# Binder variants against CysA

The target is the sulfate/thiosulfate import ATP-binding protein CysA.

Target sequence: MLQVQIMKQRTHFALEVSFTVHNEIVVLFGPSGSGKTSILECIAGLLTPDAALISLHGQELCTPVSSVPPQKRNIGYVFQDYALFPHMTVEKNILYGIDSKKQAVDKAFLEQICETLGIRHLWKSFPTHISGGEKQRVALARALAVKPALLLLDEPLSALDPATRAECQDELLRLHQLWNIPVLLVTHDEAEAYKLGNRILRLRSGRIEEEVLLQPPVSATRQKS

Starting minibinder sequence: MSEERKKLIKEAEELRKELLKKSLEHGITEQQFKNFMRQALILGFGKPRDAVKFFKEFIEYKN

Modelled complex:
Amino acid sequence: MLQVQIMKQRTHFALEVSFTVHNEIVVLFGPSGSGKTSILECIAGLLTPDAALISLHGQELCTPVSSVPPQKRNIGYVFQDYALFPHMTVEKNILYGIDSKKQAVDKAFLEQICETLGIRHLWKSFPTHISGGEKQRVALARALAVKPALLLLDEPLSALDPATRAECQDELLRLHQLWNIPVLLVTHDEAEAYKLGNRILRLRSGRIEEEVLLQPPVSATRQKS
Amino acid sequence: MSEERKKLIKEAEELRKELLKKSLEHGITEQQFKNFMRQALILGFGKPRDAVKFFKEFIEYKN
């Protein structure tokens, strides 16, 4: 479970949010400039909040007196532009975190990720030679290869054509069912938020103004009957 | 140990500046470069030596 309390003064508003993310997909939905990316950056340790209480599975990541560095937070992060290292092959991109952190390679786990995402045939390719949808899948594989306890996605599908976006959304849902870790996804696309999210947090000017619960009304109805 | 660490940190900072300059010259935007560095940080710069290695490899590739 991810617990988040963040206070951060921004140029045009005070960012002030409090929420939790269980083993579910929570979507932060709102317009550009509403503070969505700043929230992800604070959780990842890329932006220093003015005050915060952030914990992941009982581990304090950020408190008023301490802050865990980004590489030790056990977080997978997918940037909007995917940030694939252009001087490395797909294989080297995916393995980068394992190698850098000197983790043992779980070959069965990596094969499962690459099979689910359909990227095994790209292993020796460089990022400049693959499509946007393939880049997105490689970025997701890289984030997941280190077995993170939390996945942060910053508009991960915004640059994709509608058919590719729909495929990647379905793949993300299948992958989440396999891992069942907390996922916090930022988007400005309402249809995407409703397709992917168990819950939507509507953000405006640094404040959560509404929460929409999308699941499990169908499952809860069946259980009651 | 502390002396070696200080030298590696300084080298990494110089290489990062060189890499930024070359990246901008080759059409990589400042935001793209920022996200490359942030991704590398999240994934595992545990020691200055690792940062130096990453920056050198990246600079050589952009030639």
């Amino acid at each position: 479970m991810l617990q988040v309390q963040i206070m951060k003064q921004r140029t045009h508003f005070a960012l002030e949010v409090s929420f939790t993310v269980h083993n579910e997909i929570v979507v932060l939905f709102g317009p550009s400039g509403s503070g969505k990316t700043s929230i992800l950056e604070c959780i990842a340790g890329l932006l220093t909040p003015d005050a915060a209480l952030i914990s992941l599975h009982g581990q304090e990541l950020c408190t008023p007196v301490s802050s865990v560095p980004p590489q030790k937070r056990n977080i997978g992060y997918v940037f909007q532009d995917y940030a694939l290292f252009p001087h490395m092959t797909v294989e080297k991109n995916i393995l980068y975190g394992i190698d850098s952190k000197k983790q043992a390679v779980d070959k069965a786990f990596l094969e499962q990720i690459c099979e689910t995402l359909g990227i095994r045939h790209l292993w020796k390719s460089f990022p400049t030679h693959i499509s946007g949808g393939e880049k997105q899948r490689v970025a997701l594989a890289r984030a997941l290869a280190v077995k993170p306890a939390l996945l942060l996605l910053d508009e991960p599908l915004s640059a994709l054509d509608p058919a590719t976006r729909a495929e990647c959304q379905d793949e993300l849902l299948r992958l989440h069912q396999l891992w069942n870790i907390p996922v916090l996804l930022v988007t400005h696309d309402e249809a995407e938020a409703y397709k992917l999210g168990n819950r939507i947090l509507r953000l405006r000017s640094g404040r959560i103004e509404e929460e929409v619960l999308l699941q499990p009304p169908v499952s809860a109805t069946r259980q009651k009957s | 140990m502390s002396e070696e660490r200080k030298k590696l940190i300084k080298e990494a900072e110089e290489l990062r500046k060189e890499l930024l300059k070359k990246s901008l010259e080759h059409g990589i935007t400042e935001q793209q470069f920022k996200n490359f560095m942030r991704q590398a940080l999240i994934l595992g710069f545990g020691k200055p030596r690792d940062a130096v290695k990453f920056f050198k490899e990246f600079i050589e590739y952009k030639n």

Every structure and outcome described here is a computed prediction, not a laboratory measurement.

1. Binder Y61, in helix 3, rests against target P86 and H87 and hydrogen-bonds to the P86 backbone. What does Y61→F do? The candidate ranks about level with the starting design, which remains the baseline. F61 loses the hydrogen bond, keeps both packing contacts and also reaches target F126. The hydroxyl seems dispensable, though the added contact may offset its loss.

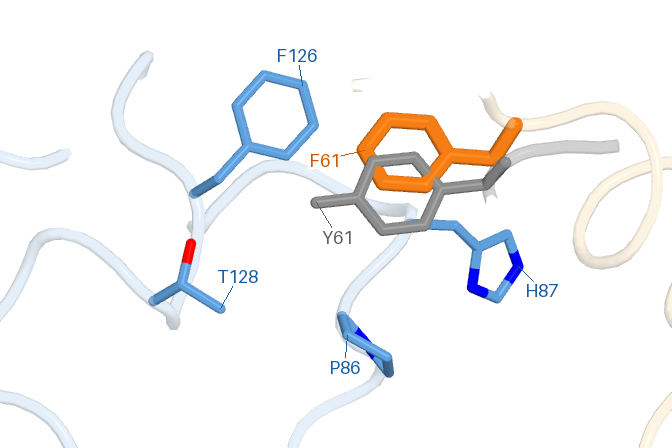
Y61→F beside target P86, H87, F126 and T128, with the old side chain gray, the new one orange and target residues blue. The close-ups each come from a single predicted structure, whose polar contacts are dashed; the text goes by what most predictions agree on, which may be fewer bonds.

2. In helix 2, binder Q39 hydrogen-bonds to the backbone of target Y77 and sits among F79, A83, F85 and R142. How does Q39→W compare? It is expected to reduce affinity greatly and is dropped. W39 still meets target F79, F85 and R142, but the hydrogen bond and the A83 contact are gone, and binder A40 loses touch with target F85. The bulky indole probably cannot fit where a slender amide satisfies a backbone polar group.

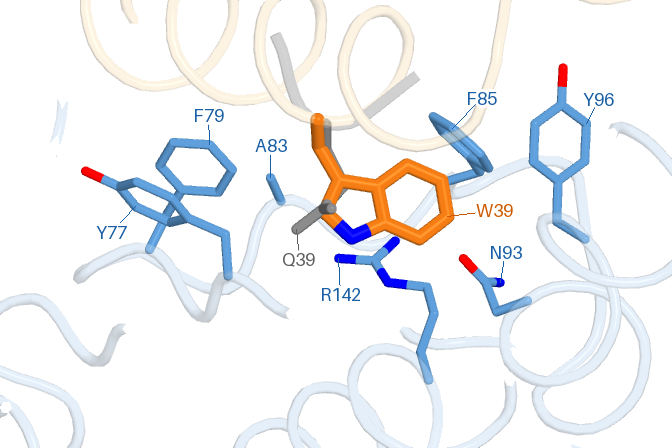
Q39→W with target Y77, F79, A83, F85, N93, Y96 and R142.

3. Binder L41, in helix 2, lies against target P70. What follows from L41→I? The ranking hardly moves, and the baseline keeps leucine. I41 touches the same proline, suggesting that this hydrophobic contact tolerates either pattern of branching.

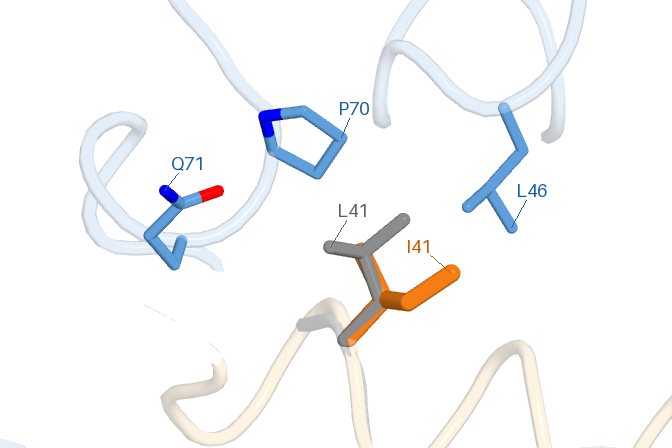
L41→I with target L46, P70 and Q71.

4. Binder E57, in helix 3, only grazes target H87 and M88. Where does E57→D rank? It comes out about even with the baseline and is not adopted. The shorter D57 keeps its charge and a faint contact with target H87, so there is apparently little at stake in this replacement.

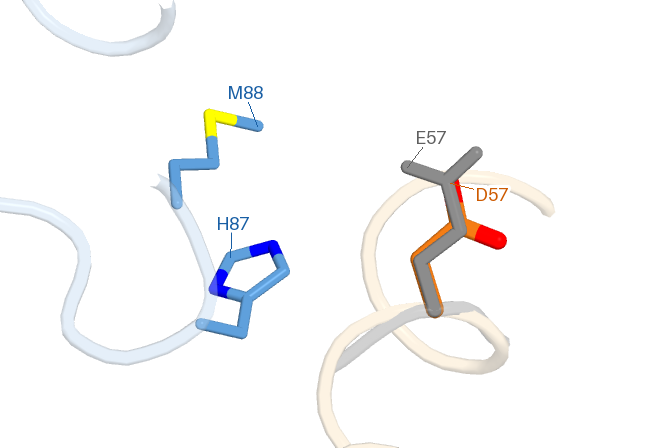
E57→D with target H87 and M88.

5. Binder N35, in helix 2, lies against target F79 and D81 and forms a hydrogen bond with D81. What is the effect of N35→L? This candidate ranks lower, so asparagine stays. Leucine is similar in size and touches both residues, but its side chain cannot hydrogen-bond. Depriving the target carboxylate of a polar partner is the likely cost.

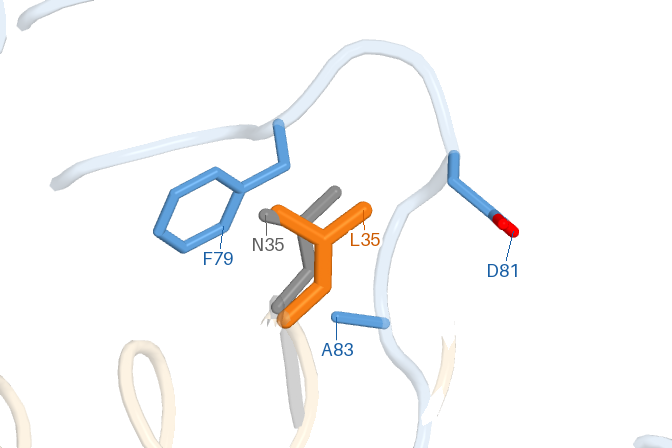
N35→L with target F79, D81 and A83.

6. Binder Q31, in helix 2, makes only glancing contact with target D81. How does Q31→M fare? Predicted affinity is essentially unchanged, and the baseline stands. M31 likewise just brushes D81, and probably sits too far out to bury its hydrophobic side chain against the target.

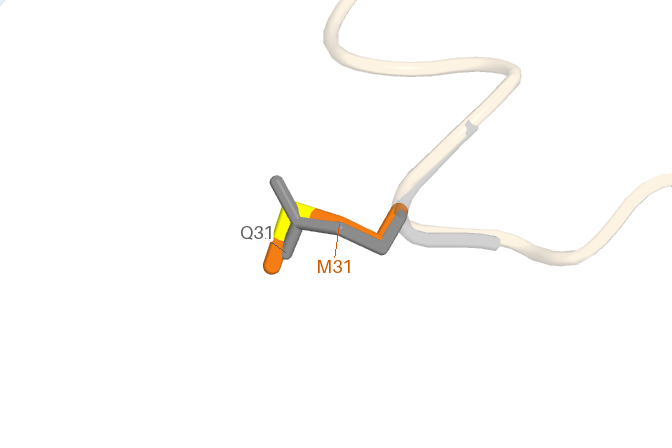
Q31→M, with no target residue close enough to be drawn.

7. The ring of binder F58, in helix 3, leans on target P86 and H87. What happens with F58→H? The two designs rank about the same, and phenylalanine is retained. H58 preserves both contacts, although binder Y61 loses its hydrogen bond to the target P86 backbone. A smaller, more polar ring appears able to cover this part of the target loop.

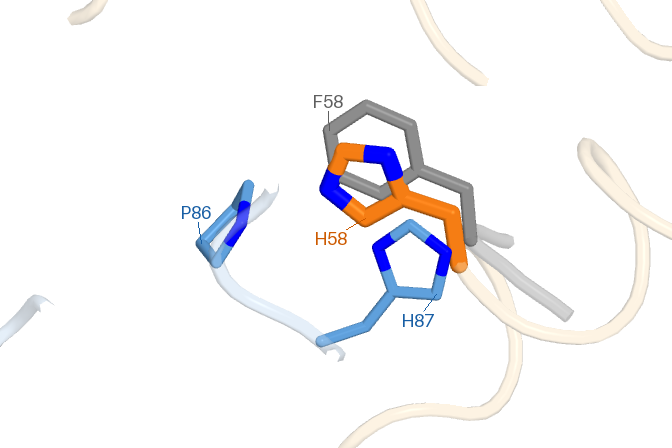
F58→H with target P86 and H87.

8. Binder R38, in helix 2, forms a salt bridge with target E41 and runs alongside L46 and F79. What does R38→K bring? It has no clear effect on the ranking and is not carried forward. K38 reproduces the salt bridge and both packing contacts, as might be expected of another long, positively charged side chain.

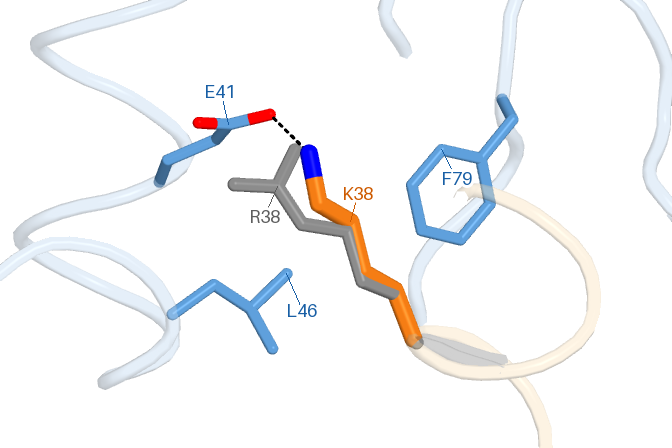
R38→K with target E41, L46 and F79.

9. Binder E57 lies just within reach of target H87 and M88. What comes of removing its charge with E57→Q? Expected affinity stays about where it is, and so the baseline is kept. Q57 makes the same marginal contacts. Together with the aspartate candidate, this suggests that neither exact length nor negative charge matters much here.

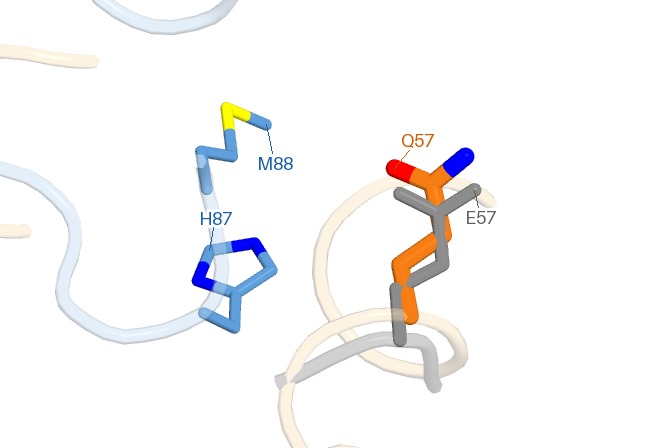
E57→Q with target H87 and M88.

10. Binder F36, in helix 2, covers target A83, L84 and P86. How does F36→R compare? It ranks higher and becomes the baseline. R36 lies against target A83 and P86 but no longer against L84, so the contacts alone do not explain the gain. Possibly its aliphatic stem supplies enough packing while its polar tip suits the loop backbone and nearby water better than a phenyl ring does.

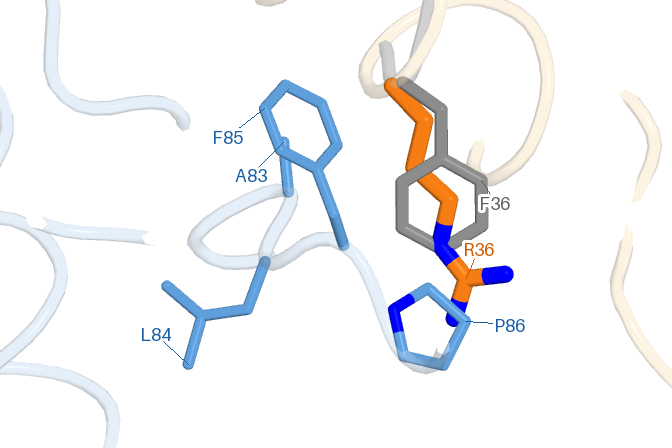
F36→R with target A83, L84, F85 and P86.

11. With R36 in place, binder N35 still touches target F79 and hydrogen-bonds to D81. What does N35→W do? The replacement is expected to reduce affinity and is set aside. W35 contacts both target residues without the hydrogen bond, while binder R36 gains a salt bridge to target D81 and leaves P86. The new bridge apparently fails to make up for what is lost.

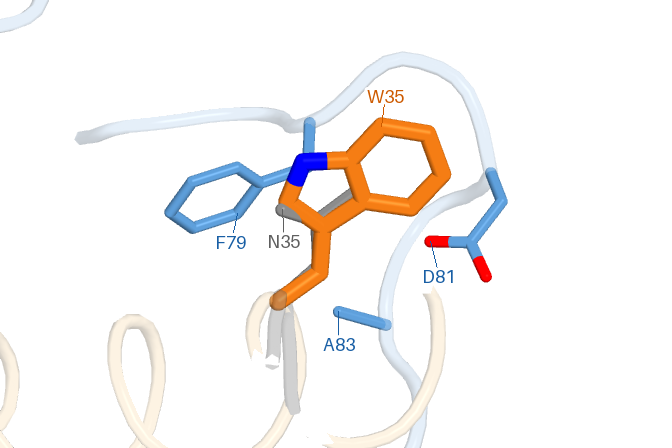
N35→W with target F79, D81 and A83.

12. Binder F54, in helix 3, nestles among target F85, H87, M88 and Y96. Where does F54→N rank? Lower than the baseline, which keeps phenylalanine. N54 forms a hydrogen bond with target Y96 but gives up the ring's packing. This largely aromatic and hydrophobic patch seems to need broad nonpolar coverage more than a polar link.

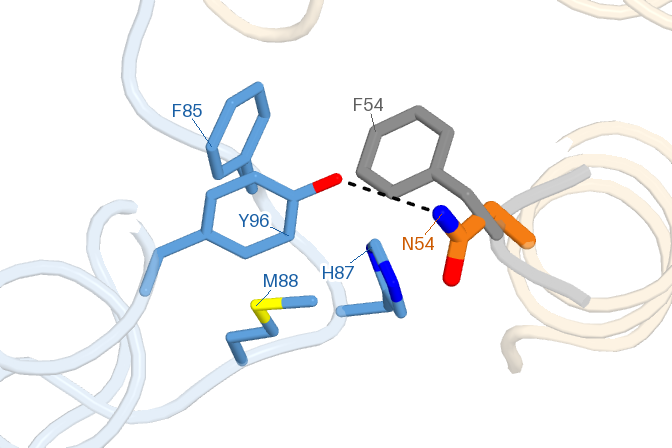
F54→N with target F85, H87, M88 and Y96.

13. The amide of binder N35 sits by target F79 and hydrogen-bonds to D81. What is the result of N35→F? The candidate ranks far lower and is discarded. F35 touches both residues but makes no hydrogen bond; binder Q39 also loses contact with target F85, and binder Y61 with target F126. The missing bond is a plausible cost shared with leucine and tryptophan. Disturbed neighbors may explain the larger drop, since size alone would predict more harm from tryptophan.

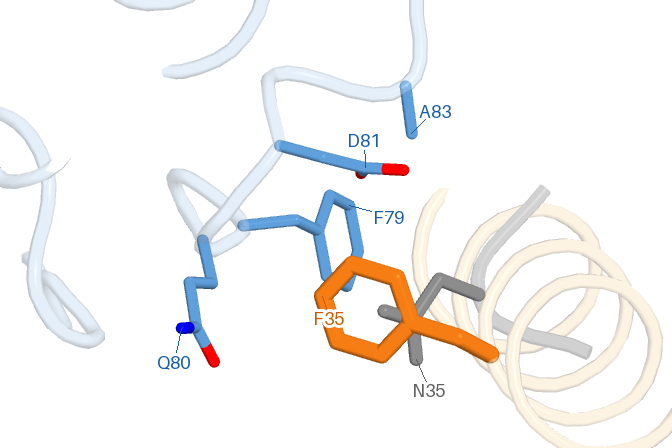
N35→F with target F79, Q80, D81 and A83.

14. In the current baseline, binder R38 pairs its charge with target E41, hydrogen-bonds to the L46 backbone and lies against L46 and F79. How does R38→G fare? It ranks roughly level, and arginine remains in the baseline. G38 scarcely reaches target L46 and F79, and binder Q39, L41 and I42 lose contact with target A83, P70 and F79, respectively. The contacts do not explain why these losses cost so little, but the result suggests that the salt bridge is not essential.

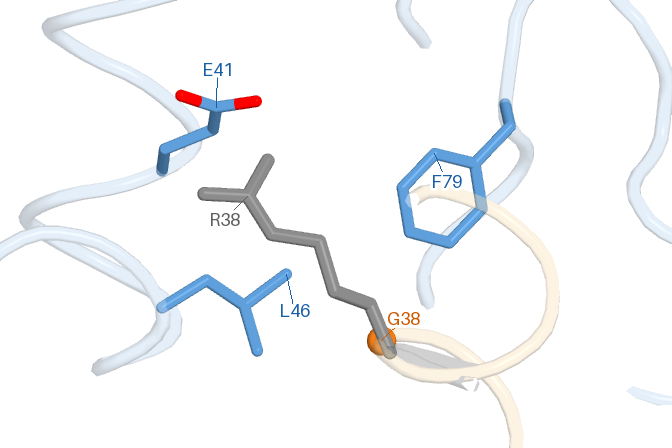
R38→G with target E41, L46 and F79.

15. Binder F45, in the loop between helices 2 and 3, only skims target S100. What follows from F45→N? This replacement is expected to enhance affinity and joins R36 in the baseline. N45 hydrogen-bonds to the backbone of target S100, and the backbone of binder G44 gains a hydrogen bond to target K101, although binder Q39 loses contact with target A83. A small polar residue probably lets the loop settle against this polar stretch, where the ring had little to cover.

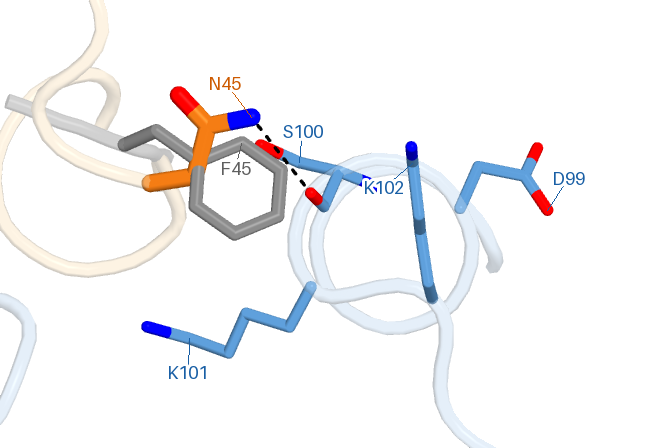
F45→N with target D99, S100, K101 and K102.

16. Binder K62, in helix 3, has no consistent contact with the target. What is the effect of K62→Y? The candidate ranks higher and is adopted as the baseline. Y62 makes only slight contact with target P86, too little to account for the gain with any certainty. It might extend the aromatic face formed by binder F58 and Y61, or steady the end of the helix.

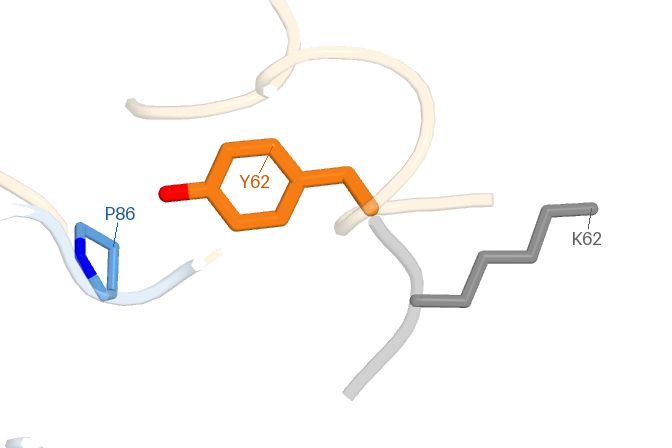
K62→Y with target P86.

The best design overall carries F36→R + F45→N + K62→Y. It ranks far higher than the starting design, and its interface is predicted with confidence.

Final sequence: MSEERKKLIKEAEELRKELLKKSLEHGITEQQFKNRMRQALILGNGKPRDAVKFFKEFIEYYN

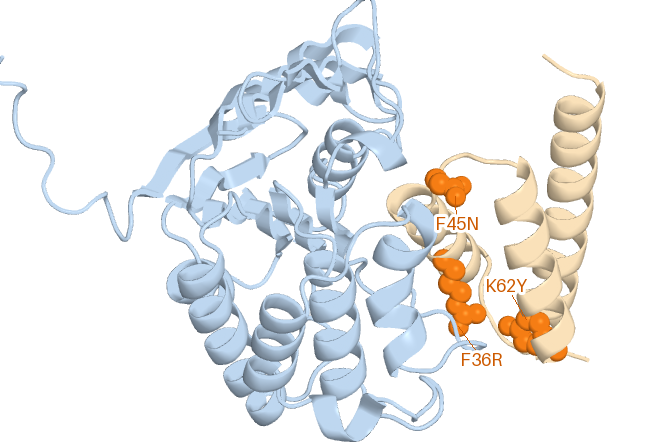
The whole final complex, with the target pale blue, the binder pale orange and the side chains that differ from the start shown as orange spheres.

The predictions favor a binder that meets the target segment from Y77 to M88 with both well-placed amides and aromatic packing. On binder helix 2, they favor N35 hydrogen-bonded to target D81 and Q39 hydrogen-bonded to the target Y77 backbone. On helix 3, they favor a hydrophobic ring at binder position 54, against target F85, H87, M88 and Y96. Binder A40, I42 and L43 add nonpolar contacts in the modelled complex, though no candidate tests them.

Around this core, the predictions prefer arginine to phenylalanine at binder position 36, where in the final design it lies against target A83 and P86 and hydrogen-bonds to the L84 backbone. They also prefer asparagine at binder position 45, facing the target S100 backbone, and tyrosine at binder position 62, for less clear reasons. Binder positions 58 and 61 each accept an alternative ring against target P86 and H87, while binder positions 31, 38, 41 and 57 are largely indifferent to the replacements tried.

For predicted affinity, the changes to avoid are hydrophobic side chains at binder position 35, a bulky ring at 39 and a small polar residue at 54.